# Designing an antibody Fv against oxoglutarate dehydrogenase inhibitor

Target, from Tetrasphaera australiensis: MAPADRPWLEIDGDRYPLIGPTTVLGRDTGASIILDDANISRRHCEIRVTADGPHLVARIKDLGSTNGTWVNGGRADSLLLKTGDRITIGQTALIFHAGRR

Starting Fv, numbered sequentially along each chain: VH: DVQLQESGPSLVKPSQTLSLTCSVTGDSITSGRLSWIRKFPGNRLEYMGYVLKSGVLMYNPSLKSRISITRDTSKNQYYLDLNSVTTEDTATYYCANRKDIYWGQGTLVTVSA VL: DIVLTQSPATLSVTPGNSVSLSCRASQSVLKYLHWYQQKSHESPRLLIKYASQSVSGIPSRFSGSGSGTDFTLSINSVETEDFGMYFCQQSFVFPFTFGGGTKLEIK

Folding the sequences together gives this model.
């Protein structure tokens, strides 16, 4: 599937397509998205993209973070994401977009 | 009136760390995306990485284990550290802000034994 | 990484004539394609953003078109100050990438 069709994150008005099956967000330099924020754990959360029939779906999972992974103001352990979902970790807000269709 | 200026050594030995400073006037470094881009001999440009105002860091995977971009808001400066350099890192280094609207003058860094 | 292929590599033109520069992406970048000019001993200058959007302070003789994989920078009535290098750059998927450049030179 082309990058144009994949789910993506909006971060400070920029887009980050979720190309791989797993995207790790965290303060550690080994993360897929590195955040310079002391309130974010080294491996804070991950987003896994999987097929559901003809569509790609994305699930966010907290990886044992100190300050939690928050979706639309609610603390999440594991959650299926939908377009417009606002993800907050530490001081950083991201908006999820499901992509095409 | 937005001006960016790169500073740092022009000559670095292989295996050392290349450290550059971008000094910004006429704009706050917290207002937008801060980037480092380099131009190799032969006119090939490479986007090295950036930091968003939120603190999100994006590093080119080709540089991932070697690159660090940091900020000092009190000095209105941001920095590039590239460790373990080789002669392949010889390039003109640019800083840019506001999604690469404003660029510094560029600084040539030669990596040579 | 998304490869951007610019053609021609060199374009010789007499001032007053119009030219078109091509940028082709290895996969769709939608409209996330930007054009830069770089003259000798200068830093890059943004000419066109998001395929076709104008940039404040850039002469109107510069325009851009295209979407997806095929993009064009047009310079209507080339002036002597326009000679130099032109690069396309995509901002659709990180790492962002640049084309190899087109050199615009006097005929």

Every structure and outcome here was computed rather than measured.

## Heavy Y to F at position 59, light F to L at position 92

These replacements appeared to boost predicted binding over the starting design. Heavy F59, in CDR-H2, still packed against target I34, so that contact needed no hydroxyl. Light L92, in CDR-L3, kept target A4 and R15 and reached P17, giving up P3 and a backbone hydrogen bond to R15. This mutant became the template.

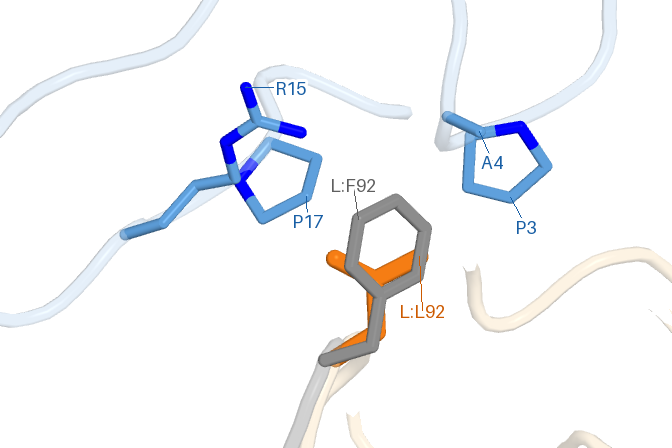
Light F to L at position 92, with the old side chain gray, the new one orange, and target P3, A4, R15 and P17 blue. In every panel, a dashed line is a polar contact in that particular model; the discussion ignores those that don't recur across predictions.

## Heavy L to K at position 52, light V to L at position 93

This mutant was predicted to bind far more weakly than the template and could not be placed reliably. Heavy L52 had rested against target I11, D12 and Y16, and light V93 against target P3. A long, charged lysine may have fitted that partly hydrophobic site poorly.

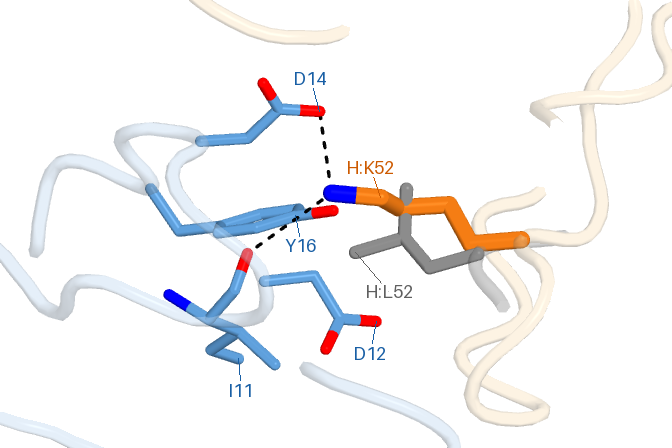
Heavy L to K at position 52, with target I11, D12, D14 and Y16.

## Heavy R to T at position 33, light V to A at position 93

With these replacements, the modelled complex seemed more loosely bound. Short, neutral threonine could not reproduce the CDR-H1 salt bridge from heavy R33 to target D14. Light A93 still met target P3, but contacts with target D12, P17 and D36 disappeared elsewhere.

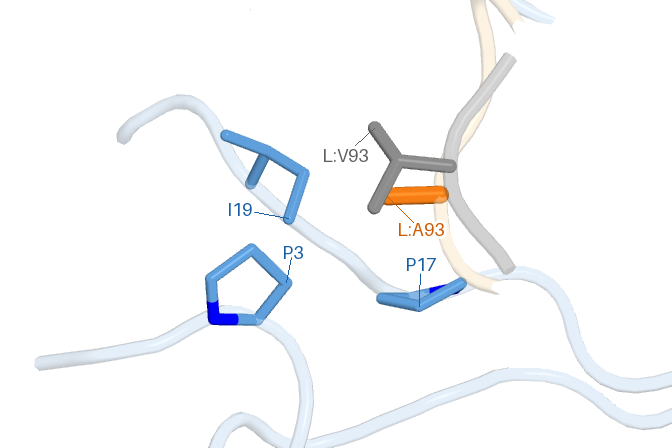
Light V to A at position 93, with target P3, P17 and I19.

## Heavy G to N at position 55, light V to E at position 93

In the model, this pair probably impaired recognition. Heavy N55 kept glycine's backbone hydrogen bond to target D36 and added side-chain contact. Light E93 shifted from target P3 to P17, which light L92 lost. Placing a charge against nonpolar proline may have outweighed the gain.

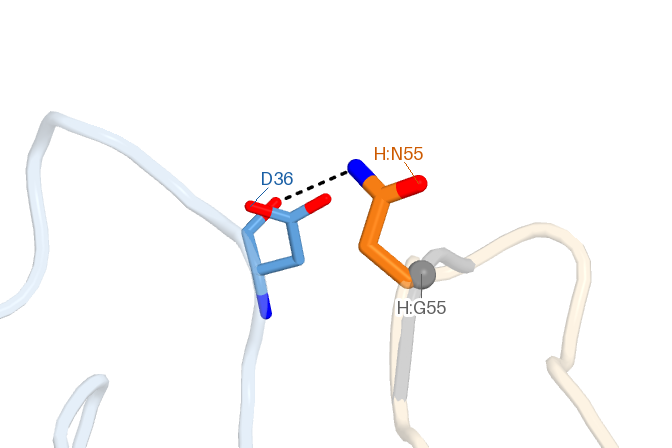
Heavy G to N at position 55, with target D36.

## Heavy L to I at position 52, light L to W at position 92

These replacements appeared to compromise predicted binding severely, leaving no trustworthy pose. Both leucines had packed against the target. Isoleucine branches nearer the backbone and tryptophan is much bulkier, so either could have spoiled the fit despite being hydrophobic.

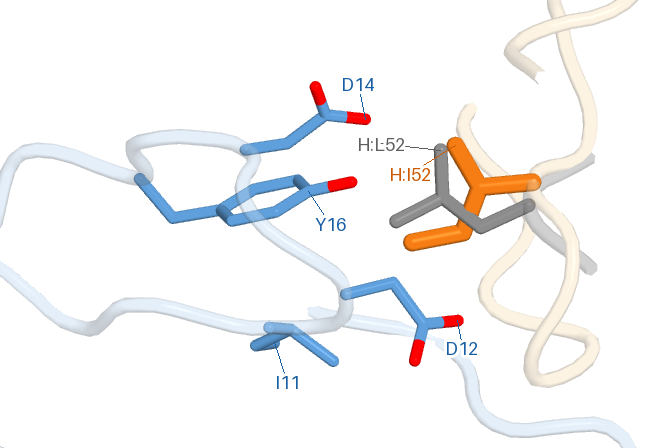
Heavy L to I at position 52, with target I11, D12, D14 and Y16.

## Heavy Y to W at position 50, light S to Y at position 28

This mutant was expected to bind more weakly than the template. Heavy W50 still packed on target Y16 but lost tyrosine's hydrogen bond to it, while heavy M58 moved from target Y16 to I33. Light Y28, in CDR-L1, only grazed target A4 and R100, probably offering little compensation.

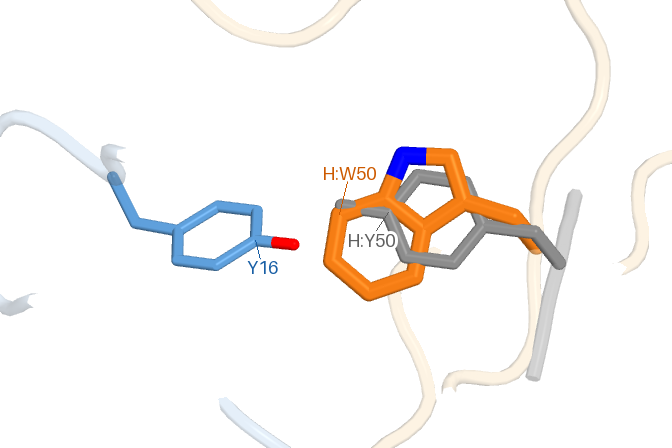
Heavy Y to W at position 50, with target Y16.

## Heavy Y to D at position 50, heavy L to Y at position 52

The modelled complex seemed far more loosely bound, and its arrangement was uncertain. Both original residues had packed on target Y16. Aspartate removed an aromatic partner for that ring, while tyrosine may have crowded heavy position 52.

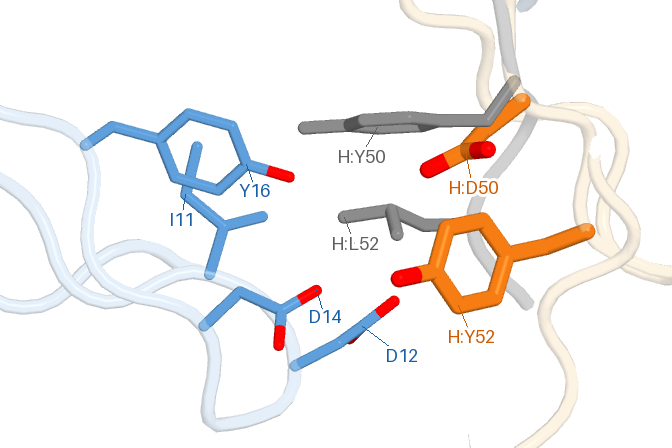
Heavy Y to D at position 50 and L to Y at position 52, overlaid on the earlier pose, with target I11, D12, D14 and Y16.

## Light Q to L at position 27, light L to M at position 92

In the model, this pair probably left recognition intact. Light L27 met target P3 as glutamine had. Light M92 kept target A4 and R15 but lost P17, suggesting that another flexible, nonpolar side chain could serve there. The template was retained.

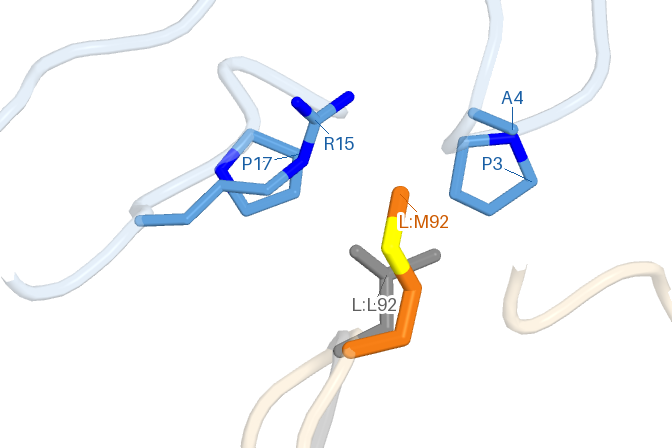
Light L to M at position 92, with target P3, A4, R15 and P17.

## Heavy L to D at position 52, heavy L to Q at position 57

These replacements appeared to cut predicted binding sharply, and no dependable pose emerged. Aspartate may have been repelled by target D12 and D14. Heavy L57 had held target I34 through a backbone hydrogen bond and packing, and polar glutamine was probably a poorer packing partner.

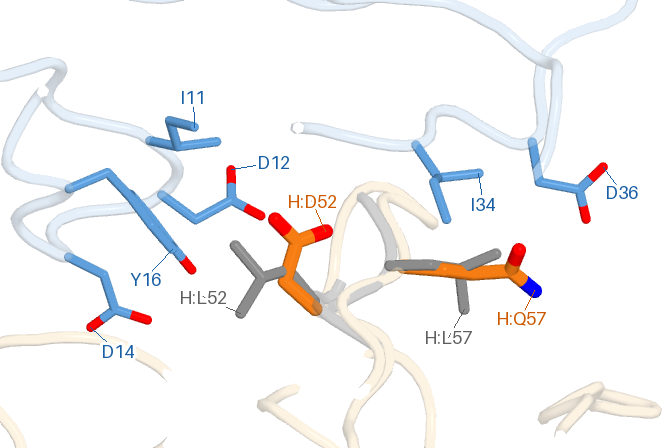
Heavy L to D at position 52 and L to Q at position 57, overlaid on the earlier pose, with target I11, D12, D14, Y16, I34 and D36.

## Heavy G to L at position 55, light V to P at position 93

This mutant was predicted to bind more strongly and became the template. Heavy L55 preserved the backbone hydrogen bond to target D36. Light P93 kept target P3 and added I19. Both replacements restrict backbone motion, so they may also have steadied their loops.

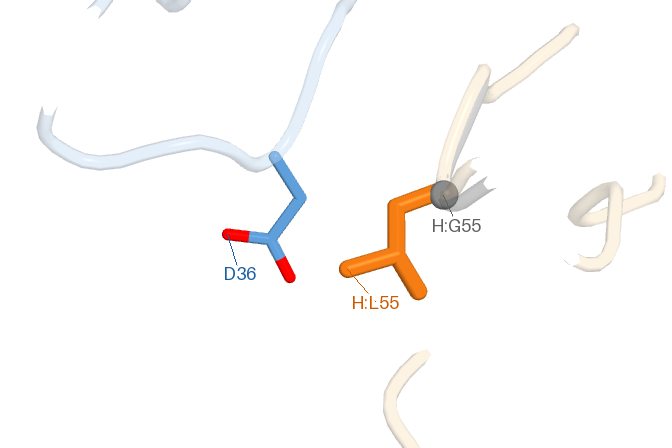
Heavy G to L at position 55, with target D36.

## Heavy L to Y at position 55, light L to G at position 30

The modelled complex seemed about as tightly bound, and the template stayed. Heavy Y55 made the same backbone hydrogen bond to target D36. Light G30 only brushed target A4, where leucine had packed, suggesting that this contact mattered little.

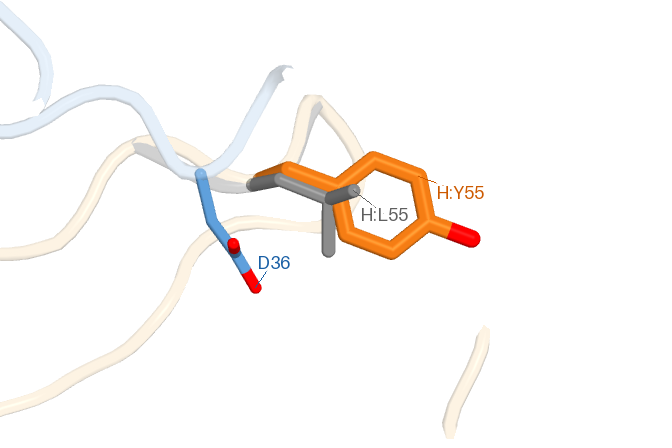
Heavy L to Y at position 55, with target D36.

## Heavy L to N at position 55, heavy F to S at position 59

In the model, this pair probably impaired recognition severely, with no credible pose. Serine removed the ring that had covered target I34. Heavy N55 had earlier allowed the bond to target D36, making lost packing the likelier cause, although both asparagine mutants fared poorly.

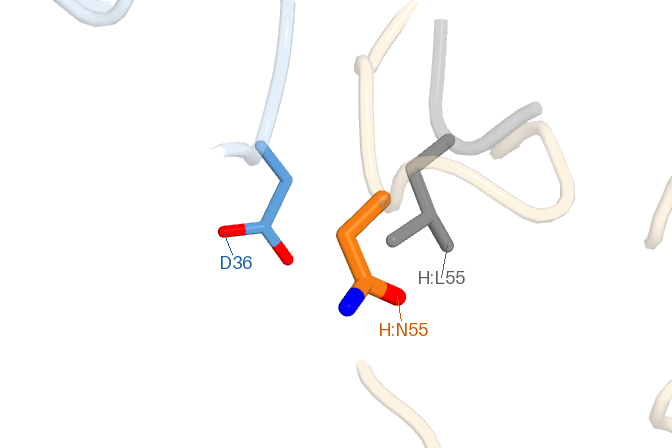
Heavy L to N at position 55, overlaid on the earlier pose, with target D36.

## Heavy S to D at position 54, light S to D at position 28

These replacements appeared roughly neutral for predicted binding, so the template stayed. Heavy D54 lost serine's hydrogen bonds to target D12, and heavy L52 slipped from target I11 and D12. New salt bridges, from heavy K53 to target D12 and light D28 to target R100, may have compensated.

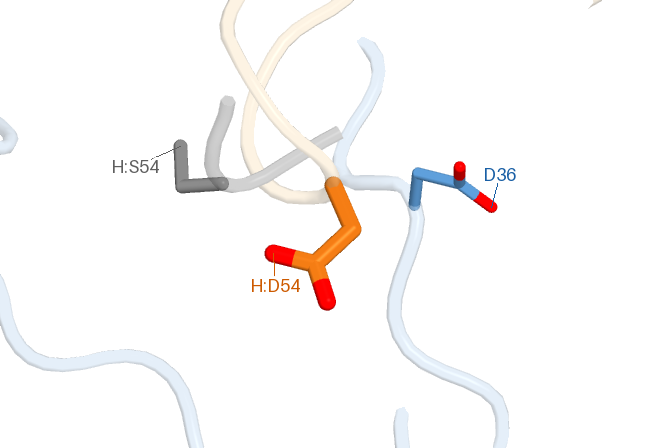
Heavy S to D at position 54, with target D36 and the old binder overlaid on the new pose.

## Heavy M to W at position 58, light L to Q at position 92

This mutant was expected to bind far more weakly, and its placement was unresolved. Tryptophan may have been too bulky where heavy M58 met target Y16. Glutamine put a polar amide where light L92 had packed among target P3, A4, R15 and P17.

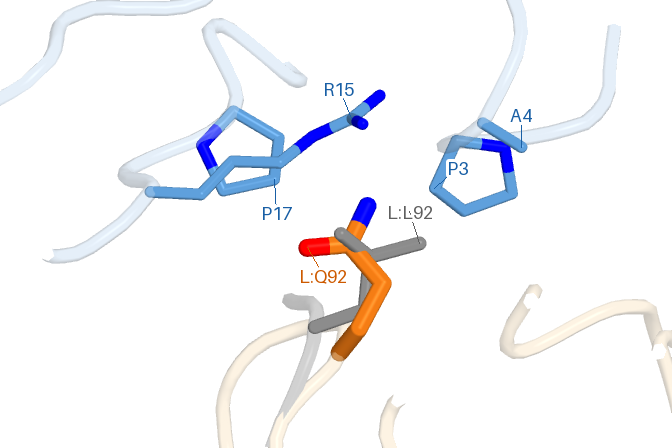
Light L to Q at position 92, with target P3, A4, R15 and P17.

## Light L to F at position 92, light P to V at position 93

With these starting residues restored, the modelled complex seemed far more loosely bound. Light F92 lost target P17, while light V93 gave up target P3 and I19 and scarcely reached P17. CDR-L3 apparently fitted this proline-rich surface less closely.

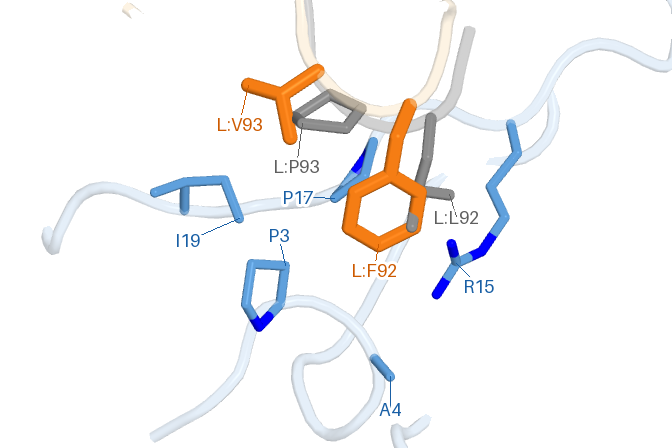
Light L to F at position 92 and P to V at position 93, with target P3, A4, R15, P17 and I19.

## Heavy L to A at position 52, heavy K to R at position 53

In the model, this pair probably enhanced recognition greatly, and the mutant became the template. Heavy A52 gave up target I11 and D12 and only grazed Y16, while heavy V56 gained target Y16 and I33. Heavy R53 formed a salt bridge with target D12, replacing lysine's packing and backbone hydrogen bond. Heavy R33 lost target D14, and heavy S54 lost target D12. Alanine may have let CDR-H2 settle more closely, though neither replacement was tested alone.

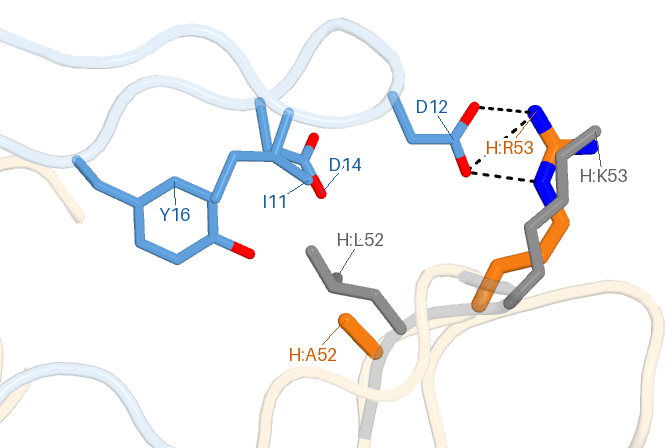
Heavy L to A at position 52 and K to R at position 53, with target I11, D12, D14 and Y16.

## Heavy L to G at position 55, light L to F at position 92

These replacements appeared to compromise predicted binding badly. Both positions kept their contacts, and heavy R71 even gained a salt bridge to target D36, so the contacts did not explain the loss.

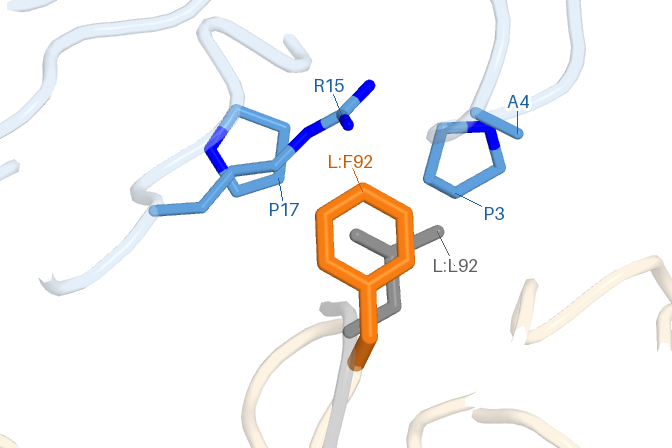
Light L to F at position 92, with target P3, A4, R15 and P17.

## The resulting design and what the target favored

The best design carried heavy A52, R53, L55 and F59 with light L92 and P93. It had a confidently modelled interface and was predicted to bind far better than the starting Fv.

Final sequence: VH: DVQLQESGPSLVKPSQTLSLTCSVTGDSITSGRLSWIRKFPGNRLEYMGYVARSLVLMFNPSLKSRISITRDTSKNQYYLDLNSVTTEDTATYYCANRKDIYWGQGTLVTVSA VL: DIVLTQSPATLSVTPGNSVSLSCRASQSVLKYLHWYQQKSHESPRLLIKYASQSVSGIPSRFSGSGSGTDFTLSINSVETEDFGMYFCQQSLPFPFTFGGGTKLEIK

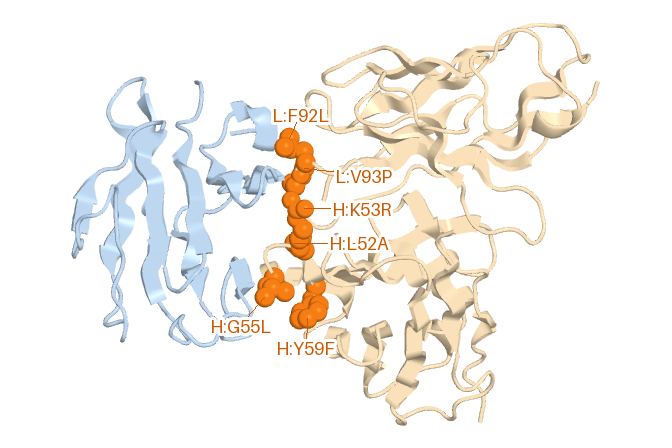
The final complex, with the target pale blue, the binder pale orange and side chains differing from the start as orange spheres.

Because replacements came in pairs, individual preferences remained inferences. The predictions favored CDR-H2 lying along the target's strands, with backbone hydrogen bonds from heavy L55 and L57 to target D36 and I34. Nonpolar heavy V56, L57, M58 and F59 covered target I11, Y16 and I33 to L35. Positive side chains, heavy R53 and K99, met target D12 and D14.

The favored light chain placed flexible, nonpolar L92 against target P3, A4, R15 and P17, with rigid P93 beside it and Y32 on target R15. Light positions 27 and 30 seemed more forgiving.

The predictions favored a small residue at heavy 52, alongside arginine at 53, and leucine or tyrosine at heavy 55. They argued against charged, bulky or beta-branched replacements at heavy 52, polar ones at heavy 57 and 59, tryptophan at heavy 50 and 58, aromatic or polar residues at light 92, and a negative charge at light 93.